Biochemist: A glutamate sits on a strand of our target, a DUF3024 domain-containing protein from Lewinellaceae, right where the nanobody's CDR3 loop lands.

Target: MDNIKEYLDQYVQSIRPPAEIRPNLDINYSIENHSVYINEVRPRDYGNLADYRSYPNVKFTYVKSRNIWKIYWMRADLKWHAYTPAKEVNTIEDAIKVYDADEYGCFKG

Starting nanobody: QVQLAESGGGLVQAGGSLRLSCAASGRTSSIYSMGWFRQAPGKERDFVAGIKFDDGNTYYADSVKGRFTITRDNYKNTLYLQMDSLKPEDTAVYYCKGRLIDSEELRLYYVWGQGTLVTVSS

Structure prediction before any mutation:
């Protein structure tokens, strides 16, 4: 799992907005309970740099028993749903490729 | 508010070269990066190359490094992809993608072009 952090760092850096925008609008990633999230980060109220909110665009969940990654997206019901065009991929790199392409506009970011 | 239009696709023999263009129009000042993706029949849309406008850094998929070069003309709002040493496996529809900032909604979004077909014959 430590190997994926280097890849995620490089990827997120490649898609981040310009530095002068980042106090109000940025992208990062987080890892929790075998899941990786790519997040849009912005203040709750515009210009209030003391109260930031993280909005996940996608979730990748590692399944140890099968050695695969599942891809989920959040729909209007505020629940995670399987990303039907590519439900499972073999590597985190493949998951990132699916997210980055966003062929059907599901992740919006 | 932003439209992307690709051109330059066509039929070429293996080992040959093509140059793709992507012209951006509309509120182009909101674009902070652009890139190329490709989709072969029956395959997922794959990243090819990208460029960030603030620092000029370029990014390439491993499969195209050393063969493809992404460049940008700031004055014409046009992105280019120079494709050299083409292989049959480069055959795909090539899409231009722009990453944008919506300063009014404070959101990141992106737009796609309609694609241009590149066919590399053996």

How should I read the results?

Structural biologist: Every structure and binding effect here is a model's prediction, not an experimental finding. Numbering is sequential along each chain, with no antibody scheme. Replaced residues are the binder's and their partners are the target's. Each step is compared with the running best.

Biochemist: The first step is Y59K in CDR2, with R107N and L108H in CDR3. Y59 rests on target S14, R107 pairs with that glutamate, E40, and L108 lies against P17, L25 and I27. What happens?

Structural biologist: It underperforms badly in silico, with no reliable pose. Losing a salt bridge and hydrophobic packing together may be too much.

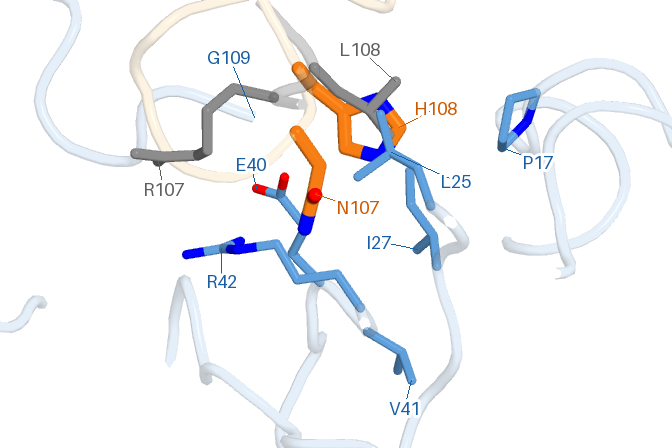
L108H and R107N overlaid on the earlier pose, old side chains gray and new orange, with target L25, I27 and E40 in blue. Each close-up shows one of several predicted models, with close polar atoms joined by dashes; the description keeps to bonds found in a majority of the models.

Biochemist: What about D54E, Y59K, L106I and L108T? D54 touches target P18, and L106 meets N24, L25 and Y46.

Structural biologist: They are predicted to weaken binding. E54 and T108 add hydrogen bonds, but T108 leaves P17 and I27, I106 leaves N24, and K59 only grazes S14. The polar gains apparently don't repay the lost packing.

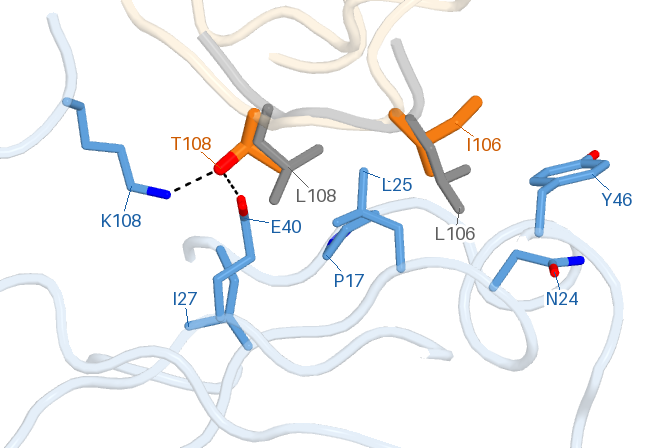
L108T and L106I near target L25, E40 and Y46.

Biochemist: Next come K52R, S103L and Y110N. K52 hydrogen-bonds to the target backbone at Q13 and R16, S103 has no steady partner, and Y110 lies on D102 and K108.

Structural biologist: This outperforms in silico and becomes the running best. R52 bonds to the S14 and R16 backbone, L103 reaches I21, and N110 makes little contact. Arginine suits backbone carbonyls and leucine adds nonpolar contact, so either may help.

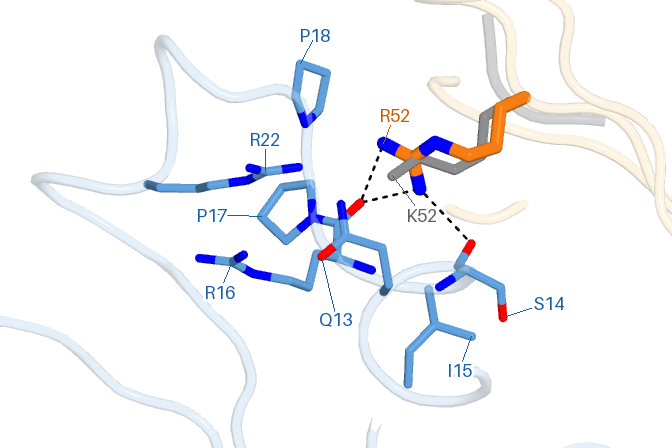
K52R beside target S14, R16 and R22.

Biochemist: And D55N, R99L and Y109S? Only R99 has steady contacts, touching target I15 and pairing with D100.

Structural biologist: Binding is predicted to weaken sharply. L99 keeps I15 but cannot pair with D100, and binder R107 and L108 lose their bonds to E40, suggesting that CDR3 shifts.

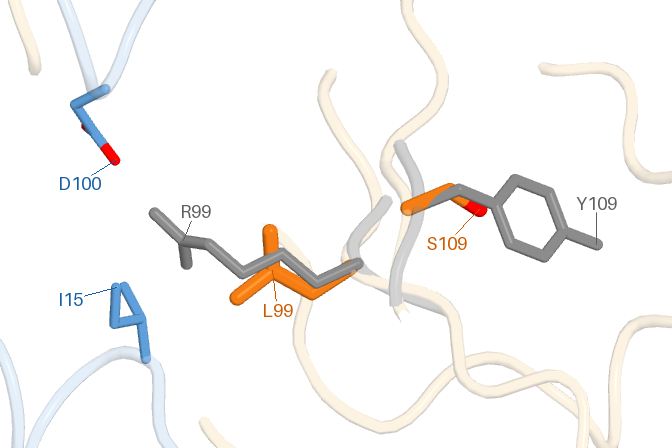
R99L and Y109S with target I15 and D100.

Biochemist: Take R52M, R99S and L106S, at the residues holding the target backbone, D100 and Y46 respectively.

Structural biologist: The variant heavily underperforms in silico and finds no dependable pose. Methionine's side chain cannot donate hydrogen bonds and serine is short, so several anchors probably go at once.

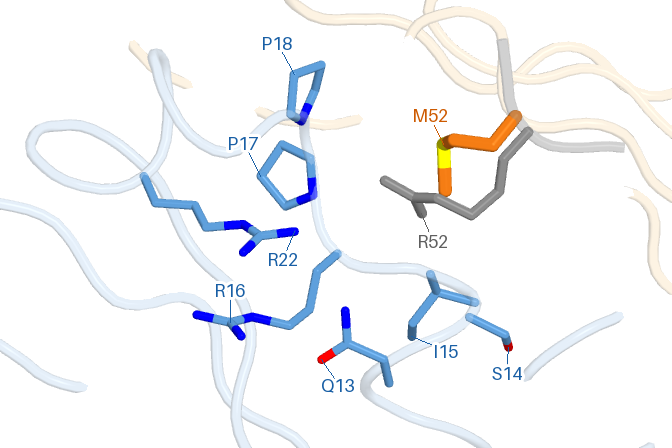
R52M near target S14 and R16.

Biochemist: How about L106M, L108E and N110D? The leucines cover target N24, Y46, L25 and I27, while N110 skims D102.

Structural biologist: They are predicted to weaken binding greatly, and the pose is uncertain. The new carboxylates would sit near target E40 and D102, so repulsion is plausible.

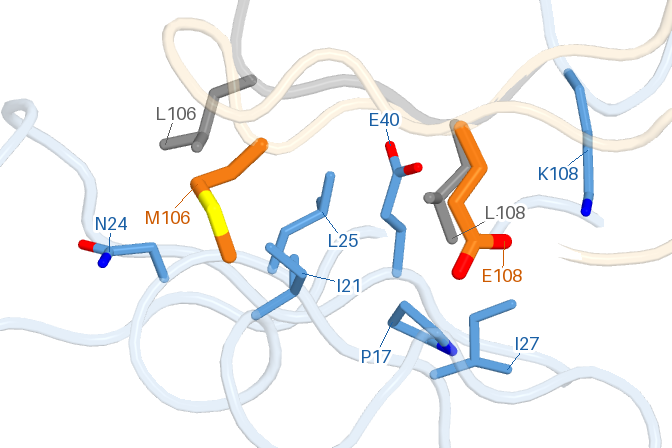
L106M and L108E overlaid on the earlier pose, near target N24, L25 and E40.

Biochemist: Now Y32M, R107A and L108V. Y32, in CDR1, bonds to the target's I15 backbone and lies along R16, P17 and P18; the other two bond to E40.

Structural biologist: This underperforms severely in silico, without a convincing pose. It gives up a ring, a charge and some reach, and any of these might matter.

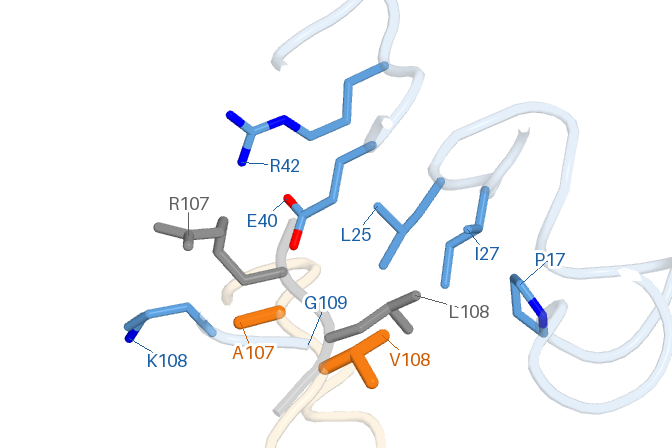
L108V and R107A near target I27, E40 and R42.

Biochemist: What of Y32F, R52H, Y59W and L106F? Y32 and R52 hold the target backbone, Y59 touches S14, and L106 meets N24, R42 and Y46.

Structural biologist: The set is predicted to weaken binding. W59 and F106 touch more residues, but F32 loses the I15 hydrogen bond and H52 the one to S14. Extra bulk seems a poor substitute for those bonds.

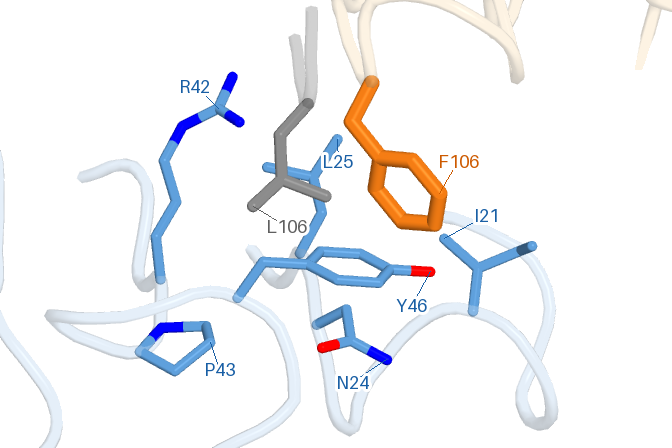
L106F among target I21, N24, L25 and Y46.

Biochemist: Then Y32L, K97I, L106M and L108R? K97 pairs with target D100, and the others cover the prolines and the surface around L25.

Structural biologist: It roughly ties in silico, so the running best stays. R108 packs against L25 and I27, pairs with E40 and hydrogen-bonds to target N57 and Y99. That may offset L32 keeping only P18, and the salt bridges lost at binder positions 97 and 107.

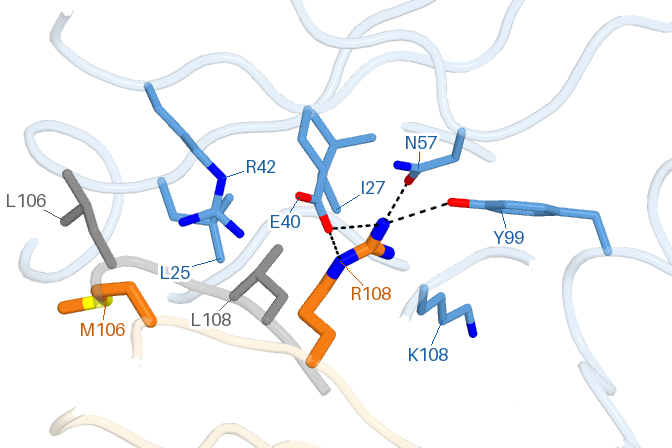
L108R and L106M with target E40, N57 and Y99.

Biochemist: Consider Y32F, L106F and R107I, at residues touching target I15, Y46 and E40 respectively.

Structural biologist: That underperforms in silico. F106 reaches I21, but F32 lacks the hydroxyl for I15, I107 cannot pair with E40, and binder L108 loses its backbone bond there. These polar losses are the likely cost.

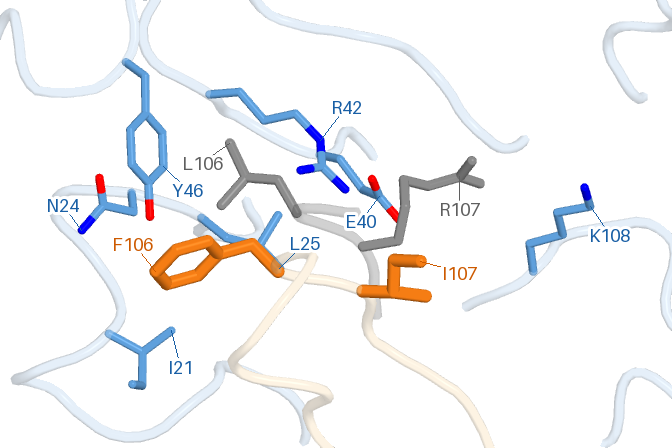
L106F and R107I near target I21, L25 and E40.

Biochemist: And D54F, L108Y and N110Y? D54 touches target P18, L108 sits on L25 and I27, and N110 brushes D102.

Structural biologist: Binding is predicted to weaken drastically, with no trustworthy pose. The rings may crowd the interface, though the starting design accommodates Y110.

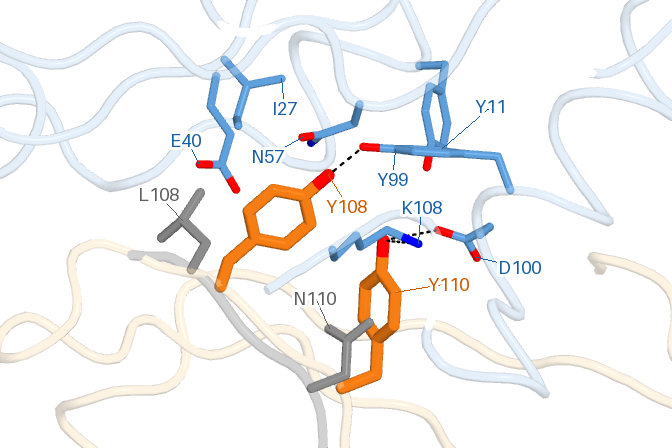
L108Y and N110Y near target I27, E40 and K108.

Biochemist: Next are Y32V, K97R and L108Y, where the old residues engage the target's prolines, D100 and E40.

Structural biologist: They underperform by a wide margin in silico. R97 preserves the D100 pairing, but V32 keeps only P18, and Y108 bonds to the I15 backbone while leaving L25 and E40. Both contact areas probably suffer.

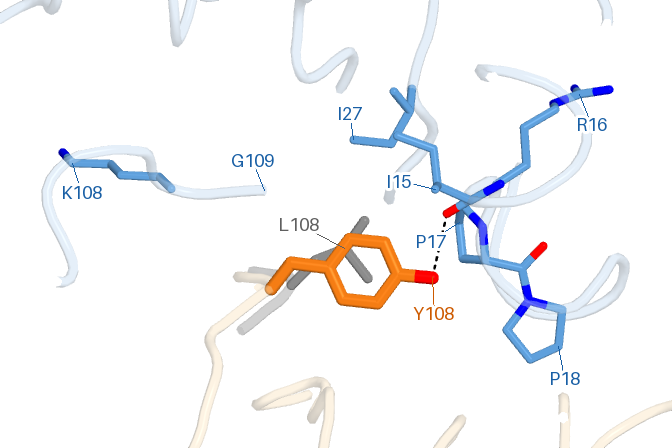
L108Y near target I15, P17 and I27.

Biochemist: What about R52G, L108R and N110G? R52 holds the target's S14 and R16 backbone, L108 covers L25 and I27, and N110 hardly touches anything.

Structural biologist: They are predicted to weaken binding substantially. R108 again reaches E40, N57 and Y99, but G52 has no steady contact. Since R108 also appears in the tie, I suspect the glycines, especially G52.

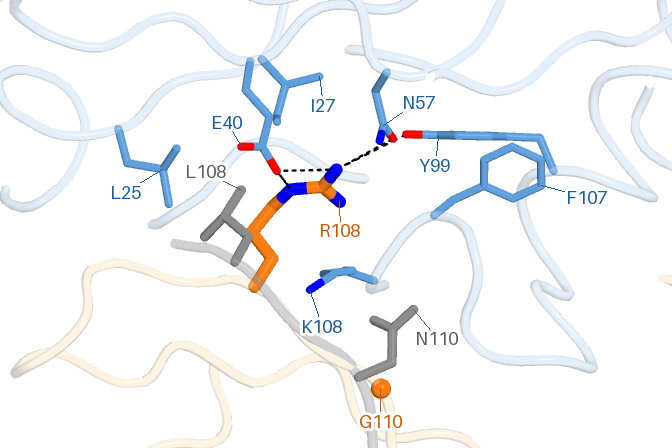
L108R and N110G with target E40, N57 and Y99.

Biochemist: Now S33I, D55N and Y109S, one in each CDR, at positions without steady target contacts.

Structural biologist: The combination outperforms in silico and is carried forward. I33 packs against I15, S109 makes a backbone-to-backbone bond with target K108, and binder R45 pairs with E103, although R107 loses E40. D55N and Y109S fared badly alongside R99L, so context seems to matter.

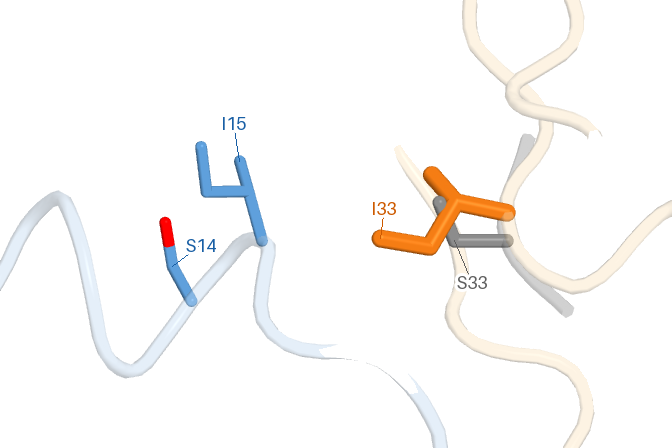
S33I beside target S14 and I15.

Biochemist: Then S29D, Y59E, R99L and S109R? S29 and Y59 now lack steady partners, R99 engages target Y11, I15, D100 and G109, and S109 bonds to K108.

Structural biologist: This is predicted to strengthen binding and becomes the running best. L99 packs against target K108, R109 bonds to the G109 backbone, and R107 regains E40, while I33 leaves I15. D29 and E59 make no steady contact. R109 may take over part of R99's role, which could explain why leucine is tolerated now.

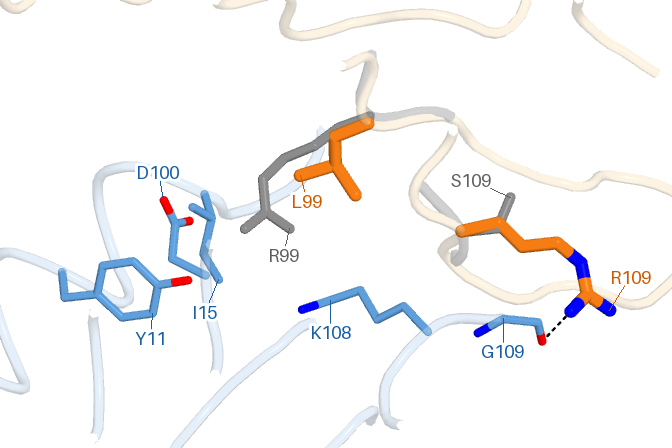
R99L and S109R near target D100, K108 and G109.

Biochemist: How about L99Y, R107L and L108T? Both leucines touch target K108, and R107 pairs with E40.

Structural biologist: In silico, the variant underperforms. Y99 of the binder bonds to D100 and T108 to E40 and K108, but the E40 salt bridge, the L25 and I27 packing and R109's hold on G109 disappear. Again, new hydrogen bonds seem insufficient.

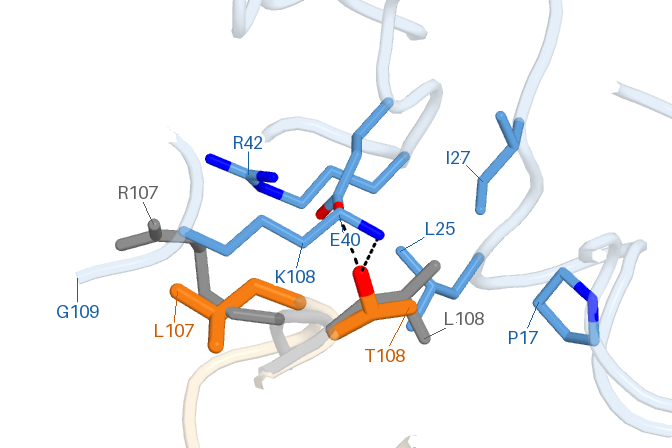
L108T and R107L near target L25, I27 and E40.

Biochemist: And D54N, L99F and I101L, whose old residues touch target P18, K108 and I21 respectively?

Structural biologist: They are predicted to weaken binding markedly. F99 adds I15 and L101 adds P17, while N54 leaves P18 and R107 loses E40. CDR3 may be displaced, but the contacts don't fully explain so large a drop.

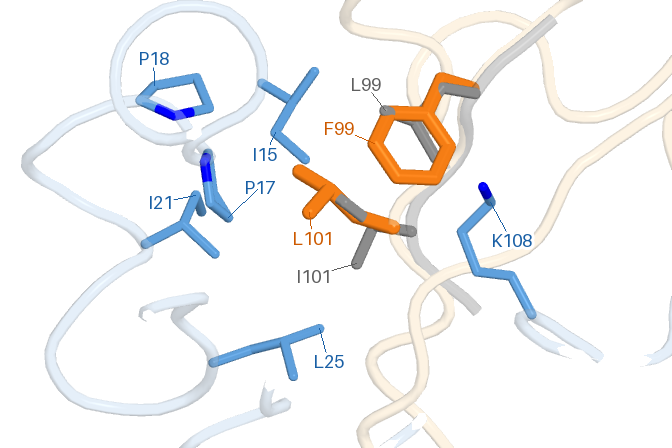
I101L and L99F near target I15, P17, I21 and K108.

Biochemist: So which design comes out on top?

Structural biologist: The one carrying S29D, S33I, K52R, D55N, Y59E, R99L, S103L, Y109R and Y110N. It far outperforms the start in silico, with a confidently predicted interface.

Final nanobody: QVQLAESGGGLVQAGGSLRLSCAASGRTDSIYIMGWFRQAPGKERDFVAGIRFDNGNTEYADSVKGRFTITRDNYKNTLYLQMDSLKPEDTAVYYCKGLLIDLEELRLRNVWGQGTLVTVSS

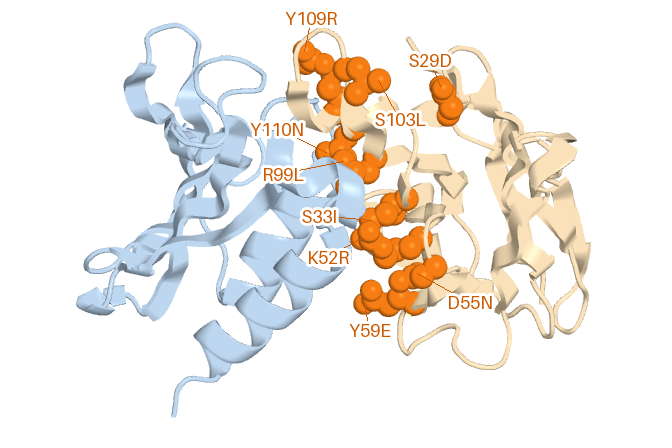
The final complex, target pale blue and binder pale orange, with side chains that differ from the start as orange spheres.

Biochemist: What does this target want from a binder?

Structural biologist: No replacement appears alone, so individual credit is inferred. The predictions favor tyrosine at binder position 32 and arginine at 52, bonding to the target backbone from S14 to R16, with D54 against P18. They favor aliphatic residues at 101, 106 and 108 over target I21, Y46, L25 and I27, and a positive charge near E40, usually from R107.

On the other side, binder R45, K97, N110 and W112 hold the target stretch from D100 to E103, while L99 and R109 meet target K108 and G109. The predictions disfavor shrinking binder positions 32 or 52, making 107 uncharged, and putting small, acidic or aromatic side chains at 108.